# Editing a minibinder against a cyanobacterial carrier domain

The target is a carrier domain-containing protein from Cyanophyceae.

Target sequence: MEEQLTAKQMNAEEVQDWLANQIAEQLGTDADEIDIRVPFDSYGLDSVQAMSIANFGKQHLGLNISPLVMWNYPNIESLSQFLAEELAQANLETFEI

Starting binder sequence: SESPLALAARLLREGREWFGQGGREIREMARNGDDPALVARNTRNFRRDARQALREIARILAAQ

The predicted pose of the binder on its target:
Amino acid sequence: MEEQLTAKQMNAEEVQDWLANQIAEQLGTDADEIDIRVPFDSYGLDSVQAMSIANFGKQHLGLNISPLVMWNYPNIESLSQFLAEELAQANLETFEI
Amino acid sequence: SESPLALAARLLREGREWFGQGGREIREMARNGDDPALVARNTRNFRRDARQALREIARILAAQ
């Protein structure tokens, strides 16, 4: 018997929406005000806020957001595309018993 | 609800894990022969962000 635990597969748009909502919550603003192409530090997201978002995403959504990833993909558009590709790769490597 | 001391302790724990991962990733870039300028840029980002995190934790404690 082979039964797989399948994590939710989020596409880039879903990750993008999630990031915008998390950042808006941290900044106390509306998600509609977040420009997905503006670097995180340009609208005032600090490193403690970024750590909190990354930790929440890892614990609840299985997103692997690391410091290097955020430095290399420093806005919502680029980060969401990278994370969606990582989730797709993780699904292809699903563990079987 | 979480007290300021408990919040600061959690942020220090999470920061140690977060920046520990960042440091390991930078070392892996260097070991893989990535562009030295990129490694240096990420090292500066690491130091900047770690100092920022420590300052914010200190502010949380001072604002009890």
């Amino acid at each position: 018997m082979e039964e797989q635990l399948t994590a939710k597969q989020m596409n880039a748009e879903e990750v993008q929406d999630w990031l915008a909502n998390q950042i808006a919550e941290q900044l106390g603003t509306d998600a509609d005000e977040i420009d997905i192409r503006v670097p995180f530090d340009s609208y005032g997201l600090d490193s403690v806020q970024a750590m909190s978002i990354a930790n929440f995403g890892k614990q609840h959504l299985g997103l692997n957001i690391s410091p290097l990833v955020m430095w290399n993909y420093p806005n919502i558009e680029s980060l969401s595309q990278f994370l969606a590709e990582e989730l797709a790769q993780a699904n292809l490597e699903t563990f079987e018993i | 609800s979480e007290s300021p001391l408990a919040l600061a302790a959690r942020l220090l724990r999470e920061g140690r894990e977060w920046f520990g991962q960042g440091g390991r990733e930078i070392r892996e870039m260097a070991r893989n022969g990535d562009d030295p300028a990129l490694v240096a840029r990420n090292t500066r980002n690491f130091r900047r962000d770690a100092r920022q995190a420590l300052r914010e934790i200190a502010r949380i404690l001072a604002a009890q």

Every structure and every effect on binding described here is a computational prediction, not a measurement.

## Candidate 1: N42Y

Problem: For predicted binding, is N42Y, in the binder's second helix, an upgrade or a downgrade?

Solution: Neither; a sideways move. Like asparagine, tyrosine rests against target L68 and W71, and it adds a hydrogen bond to target N72. Meanwhile, binder I26 replaces M29 against target L68. The new bond brings no clear gain, so the starting design remains the current lead.

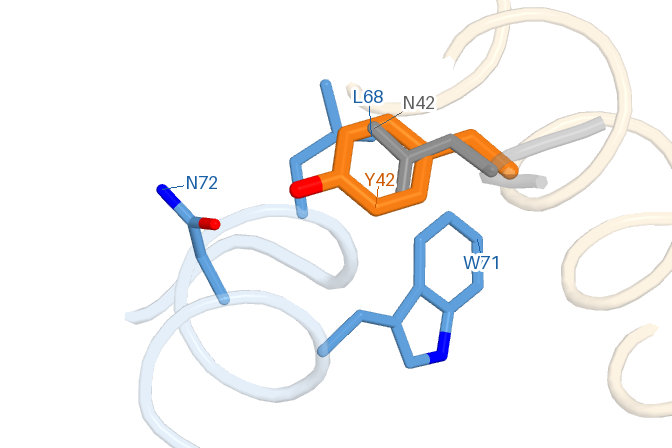
N42Y beside target L68, W71 and N72, with the old side chain gray, the new one orange and target residues blue. The close-ups each come from a single predicted structure, whose polar contacts are dashed; some don't hold up in repeat predictions, and the text doesn't count them.

## Candidate 2: N42L

Problem: Does N42L compromise predicted recognition of the target?

Solution: Yes, recognition is compromised, and the edit is dropped. Leucine touches target L68 and W71 just as asparagine does, so the contacts do not explain the decline. Hydrophobic neighbours alone do not guarantee that a hydrophobic replacement helps.

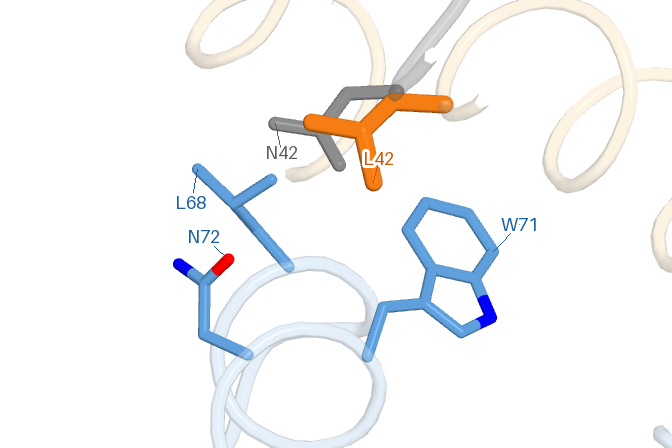
N42L with target L68, W71 and N72.

## Candidate 3: A53G

Problem: If A53G, in the second helix, were the only difference from the current lead, would predicted binding remain the same?

Solution: No, it would increase. The backbone hydrogen bond to target S47 survives, as it needs no side chain, and binder E14 gains contact with target M51. Removing the methyl group may let the helices settle differently against the target. A53G is carried forward.

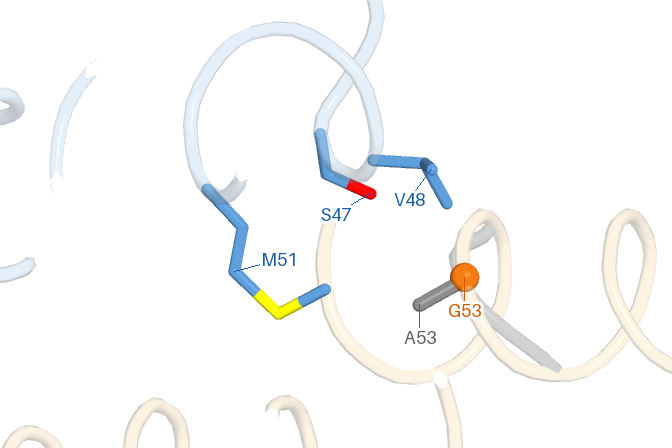
A53G with target S47, V48 and M51.

## Candidate 4: L38H

Problem: Judge the L38H variant: does predicted binding drop?

Solution: Yes, it drops steeply, and no reliable bound arrangement emerges. L38, in the binder's second helix, has no consistent contact with the target, so a lost contact cannot explain this. Leucine may support the binder's own fold in a way the more polar histidine cannot. The current lead keeps L38.

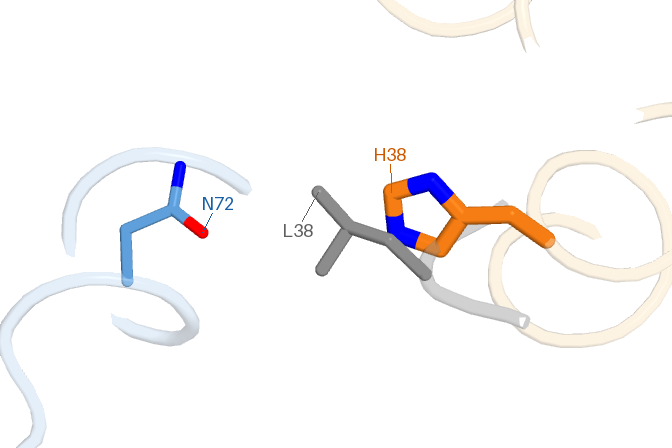
L38H with target N72.

## Candidate 5: E14Q

Problem: Is E14Q, in the first helix, a predicted upgrade or downgrade for binding?

Solution: A downgrade, so E14 stays. Glutamate lies against target M51 and hydrogen-bonds to target N55. Glutamine keeps the M51 contact but loses the bond, and a new contact between binder W18 and target A50 does not compensate. The charged carboxylate is probably the better partner for the N55 amide.

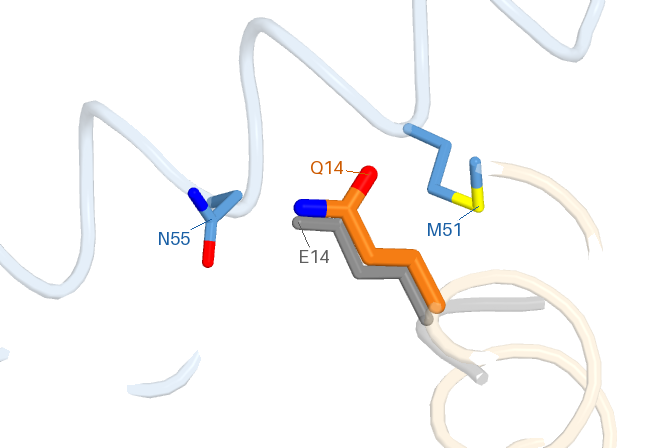
E14Q with target M51 and N55.

## Candidate 6: D49H

Problem: Is D49H, in the second helix, expected to compromise recognition of the target?

Solution: Yes, severely, and it is discarded. Aspartate sits against target S47 and hydrogen-bonds to target W71. Histidine keeps the backbone bond to S47 and adds another bond there, but only leans on W71. Binder I26 also leaves W71, and binder Q52 loses its bond to the S47 backbone. Histidine seems to give up polar contacts without enough packing in return.

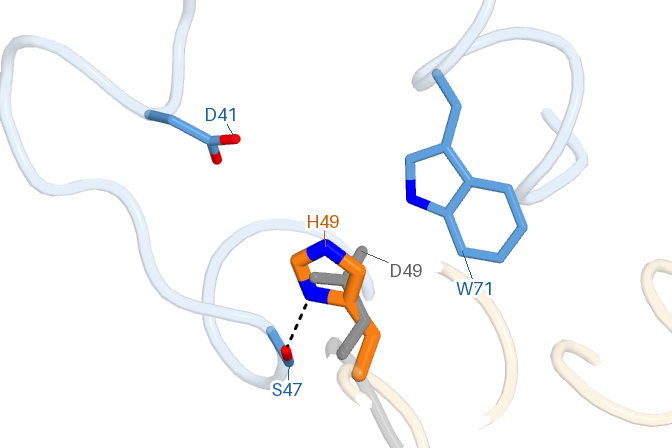
D49H with target D41, S47 and W71.

## Candidate 7: R48Y

Problem: With R48Y as the only change to the current lead, would modelled binding remain the same?

Solution: No, it would decrease sharply. R48, in the binder's second helix, forms a salt bridge with target D41, whereas neutral tyrosine finds no lasting partner. Binder D49 gains packing against target W71, but binder I26 loses it, and binder Q52 no longer bonds to target S47. The charge pair likely steadies this stretch of helix, and R48 is retained.

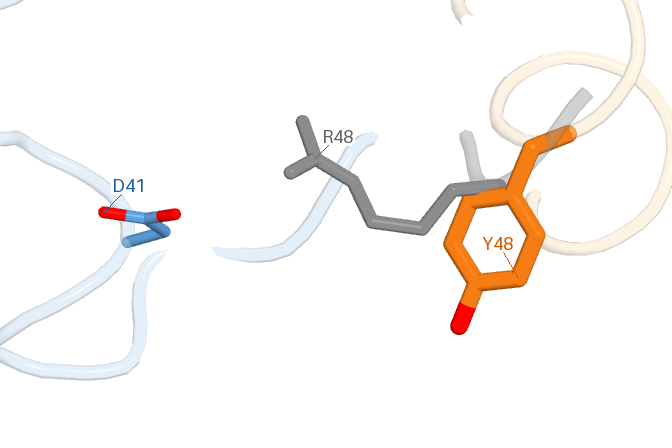
R48Y with target D41.

## Candidate 8: N42H

Problem: Consider the N42H variant: does computed binding drop?

Solution: Yes, it plunges, and the edit is set aside. Asparagine lies against target L68 and W71, but with histidine the binder cannot be placed on the target with confidence. That leaves no dependable contacts from which to read a cause.

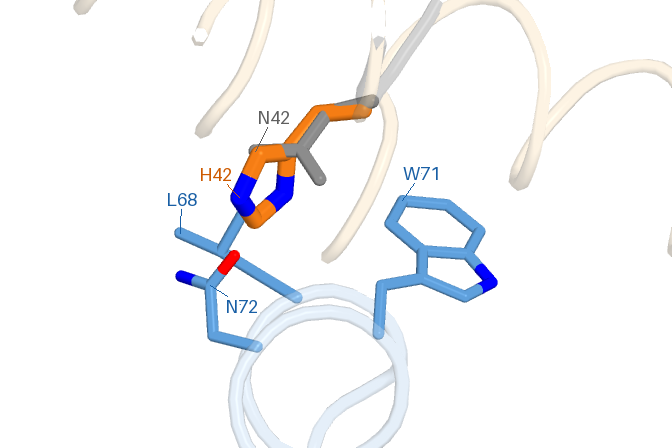
N42H laid onto the earlier design's pose, with target L68, W71 and N72.

## Candidate 9: N42M

Problem: For modelled binding, is N42M an upgrade or a downgrade?

Solution: A large downgrade, so N42 stays. Methionine keeps the contact with target W71 but not with L68. Farther away, binder L11 leaves target V48, binder E14 loses its bond to target N55, and binder Q52 loses its bond to the target S47 backbone. Such scattered losses suggest that the whole binder shifts.

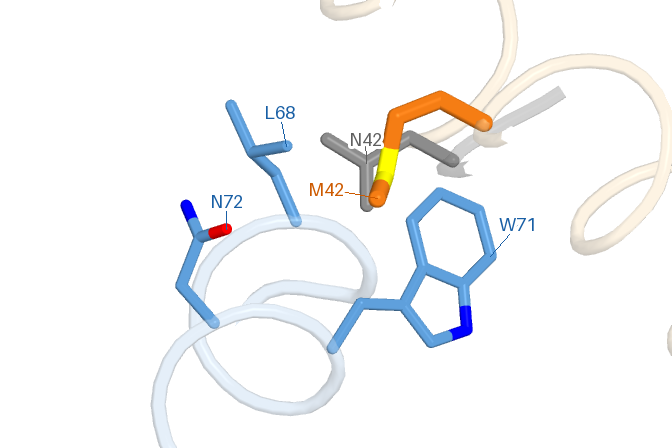
N42M with target L68, W71 and N72.

## Candidate 10: E14V

Problem: Does E14V compromise recognition in the predictions?

Solution: Yes, badly, and no trustworthy complex emerges. Valine is short, poorly suited to helices and unable to reproduce glutamate's hydrogen bond to target N55. Together with E14Q, this suggests that the position needs both reach along target M51 and a strong hydrogen-bond acceptor. E14 is kept.

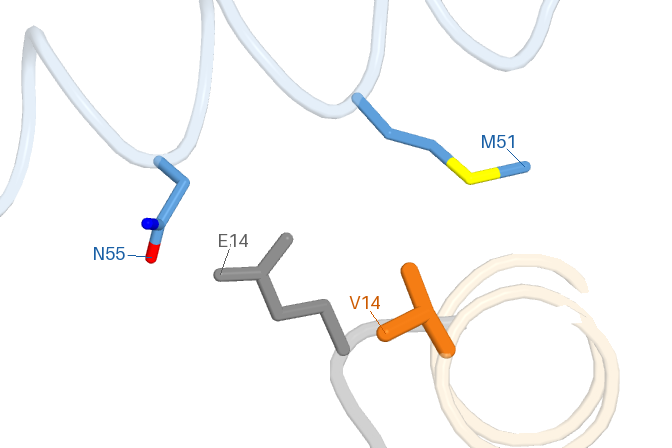
E14V with target M51 and N55.

## Candidate 11: E25K

Problem: If E25K, in the first helix, were the only change, would predicted binding remain the same?

Solution: No, it would fall steeply, leaving the binder's placement uncertain. Glutamate hydrogen-bonds to target S66 and the backbone of target L68, and also touches L68. Lysine reverses the charge and cannot accept hydrogen bonds with its side chain, which probably removes an anchor. The current lead keeps E25.

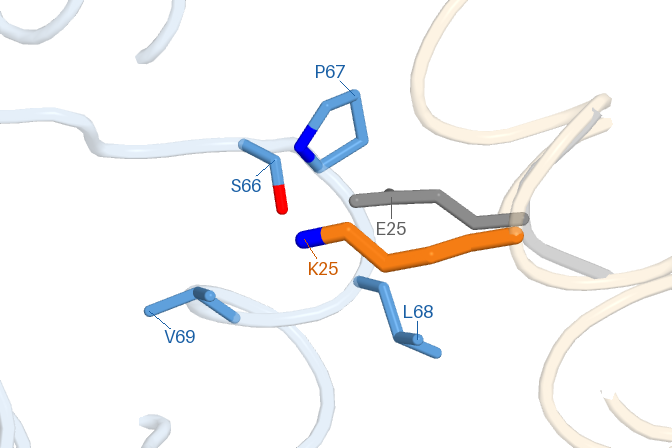
E25K laid onto the earlier design's pose, with target S66, P67, L68 and V69.

## Candidate 12: D49W

Problem: Judge the D49W variant: does expected binding drop?

Solution: No, it climbs. Tryptophan gives up aspartate's hydrogen bond to target W71, but keeps the backbone bond to target S47 and spreads across target S47, A50, P67, M70 and W71. Binder W18 gains contact with A50, while binder I26 leaves W71. The broad indole ring appears to cover a largely hydrophobic patch that the smaller histidine cannot span. D49W joins A53G in the current lead.

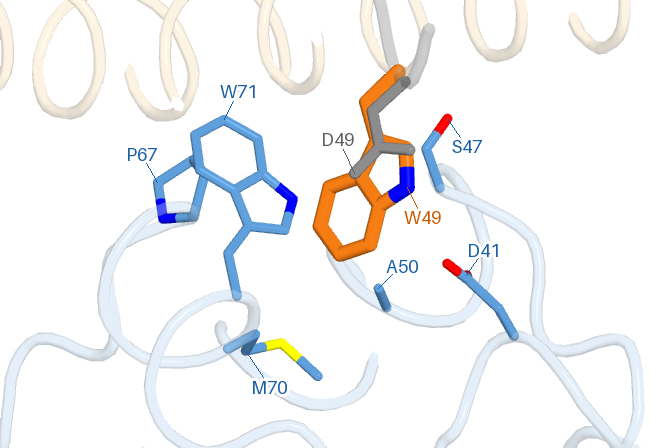
D49W with target D41, S47, A50, P67, M70 and W71.

## Candidate 13: L11F

Problem: For predicted binding, is L11F, in the first helix, an upgrade or a downgrade?

Solution: A large downgrade, so L11 stays. Leucine touches target V48, and phenylalanine reaches both V48 and M51. The contacts offer no explanation for the loss, though the rigid ring may fit poorly here. Touching more of the target is not always a benefit.

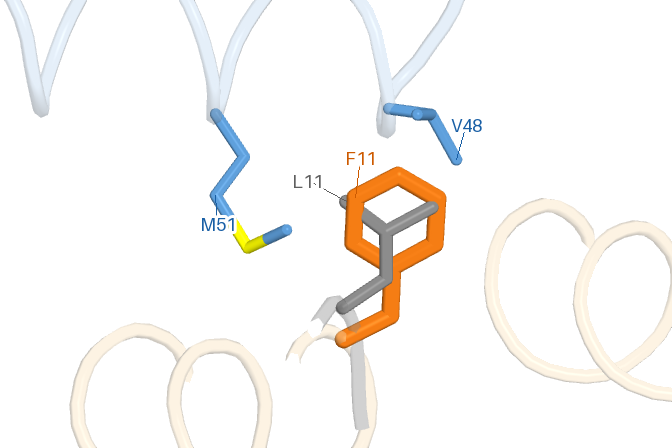
L11F with target V48 and M51.

## Candidate 14: R48I

Problem: Does R48I compromise modelled recognition of the target?

Solution: Yes, heavily, and it is rejected. Isoleucine loses the salt bridge to target D41 and forms no stable contact in its place. Aromatic and aliphatic replacements both fare very poorly, which points to arginine's positive charge and reach as the useful features.

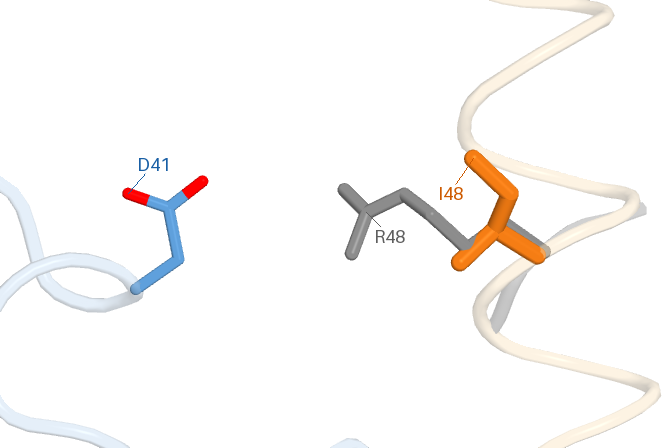
R48I with target D41.

## Candidate 15: Q21Y

Problem: If Q21Y, in the first helix, were the only difference from the current lead, would computed binding remain the same?

Solution: Yes, roughly. Glutamine and tyrosine both rest against S66 in a target loop, and the ring picks up no new partner. The position seems to tolerate extra bulk without rewarding it, so Q21 remains.

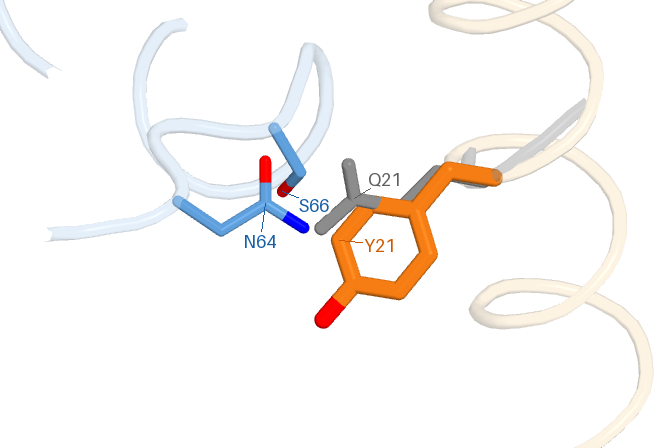
Q21Y with target N64 and S66.

## Candidate 16: N45Y

Problem: Assess N45Y, in the second helix: does predicted binding drop?

Solution: Yes, it drops, and the edit is left behind. Tyrosine touches target W71 as asparagine does, and binder R41 gains a hydrogen bond to target N72. These contacts do not account for the decline, but an aromatic ring beside W71 is evidently no automatic improvement.

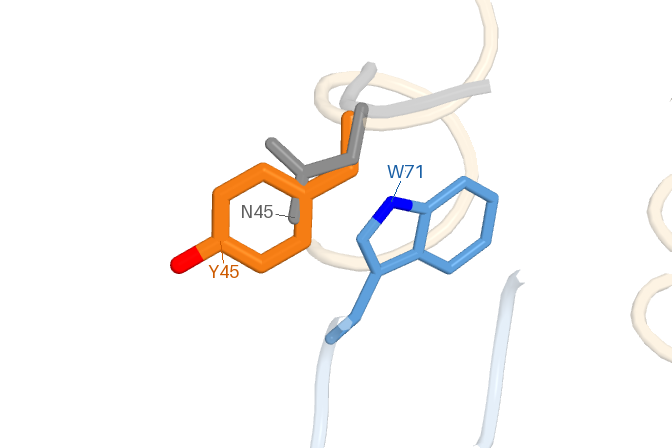
N45Y with target W71.

## Candidate 17: G15H

Problem: Is G15H, in the first helix, an upgrade or a downgrade for expected binding?

Solution: A large downgrade, so G15 stays. Both residues only graze target M51. Binder F19 gains contact with target P67, but binder N42 leaves target W71, binder R48 loses its salt bridge to target D41, and binder Q52 loses its bond to the target S47 backbone. With the losses all on the second helix, the added bulk may be pushing that helix out of position.

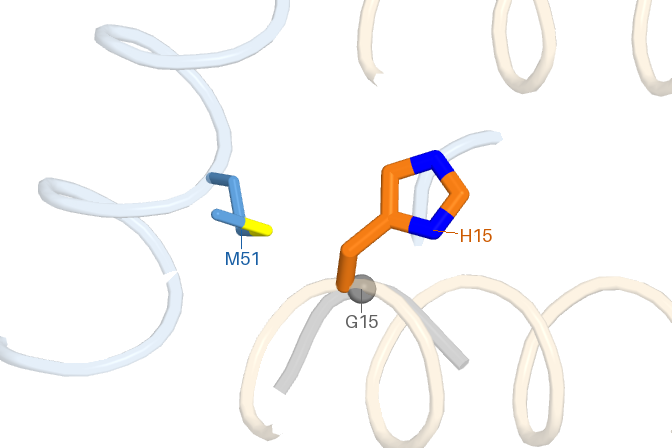
G15H with target M51.

## Candidate 18: G53F

Problem: Does G53F compromise predicted recognition of the target?

Solution: No, recognition improves. Phenylalanine preserves the backbone hydrogen bond to target S47 and adds packing against the hydrophobic target residues V48 and M51. The earlier gain from glycine therefore does not mean this position must be small. Alanine may be large enough to affect the fit yet too short to reach these residues. G53F is carried forward alongside D49W.

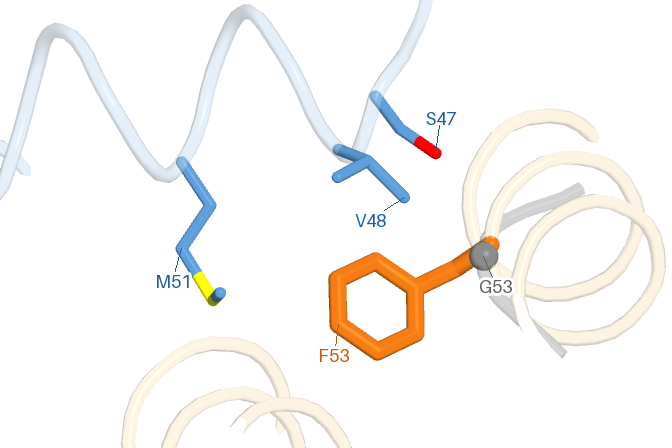
G53F with target S47, V48 and M51.

## Candidate 19: N42H

Problem: If N42H were the only difference from the current lead, now carrying W49 and F53, would predicted binding remain the same?

Solution: Yes, about the same, so N42 stays. Asparagine now touches only target W71, while histidine also reaches target L68 and hydrogen-bonds to target N72. The same edit is very damaging in candidate 8, so its effect depends on the surrounding design. W49 and F53 may hold the binder firmly enough to tolerate it, though their roles cannot be separated here.

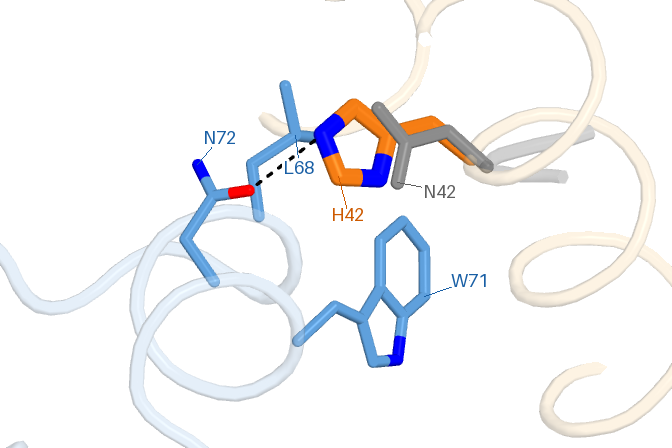
N42H with target L68, W71 and N72.

## The final design

The best design is candidate 18, which differs from the start by D49W and A53F, the latter reached through glycine. Its predicted binding is far better than the starting design's, and its interface is modelled with confidence.

Final binder sequence: SESPLALAARLLREGREWFGQGGREIREMARNGDDPALVARNTRNFRRWARQFLREIARILAAQ

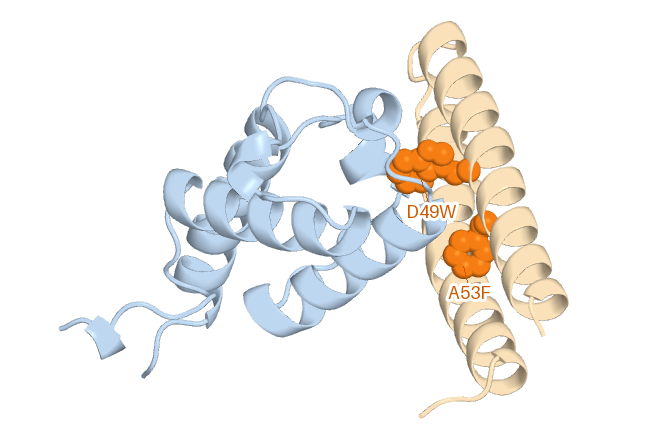
The whole final complex, with the target pale blue, the binder pale orange and the side chains that differ from the start as orange spheres.

## What this target wants from a binder

The predictions favor large aromatic side chains where they can cover the target's hydrophobic surface. Binder W49 spans target A50, P67, M70 and W71, while binder F53 covers target V48 and M51, and both keep backbone bonds to target S47. Binder W18 lies across target A50, M51, A54, S66, P67 and M70. Binder F46 against target W71 and binder I26 against target L68 extend the packing. W18, F46 and I26 are never edited, so their importance is inferred from contacts alone.

Around this core, the predictions favor charged side chains with specific partners: binder E14 for target N55, binder E25 for target S66, and binder R48 for target D41. Every replacement tried at these positions lowers predicted binding. Binder Q52 adds a hydrogen bond to the target S47 backbone.

Elsewhere on the binder, the predictions favor leucine at 11 and 38, glycine at 15 and asparagine at 45. Positions 21 and 42 each tolerate tyrosine without gaining from it. The edits to avoid include added rings at 11, 15 and 45, histidine at 38 or 49, and leucine or methionine at 42, where histidine is tolerated only in the final design's context.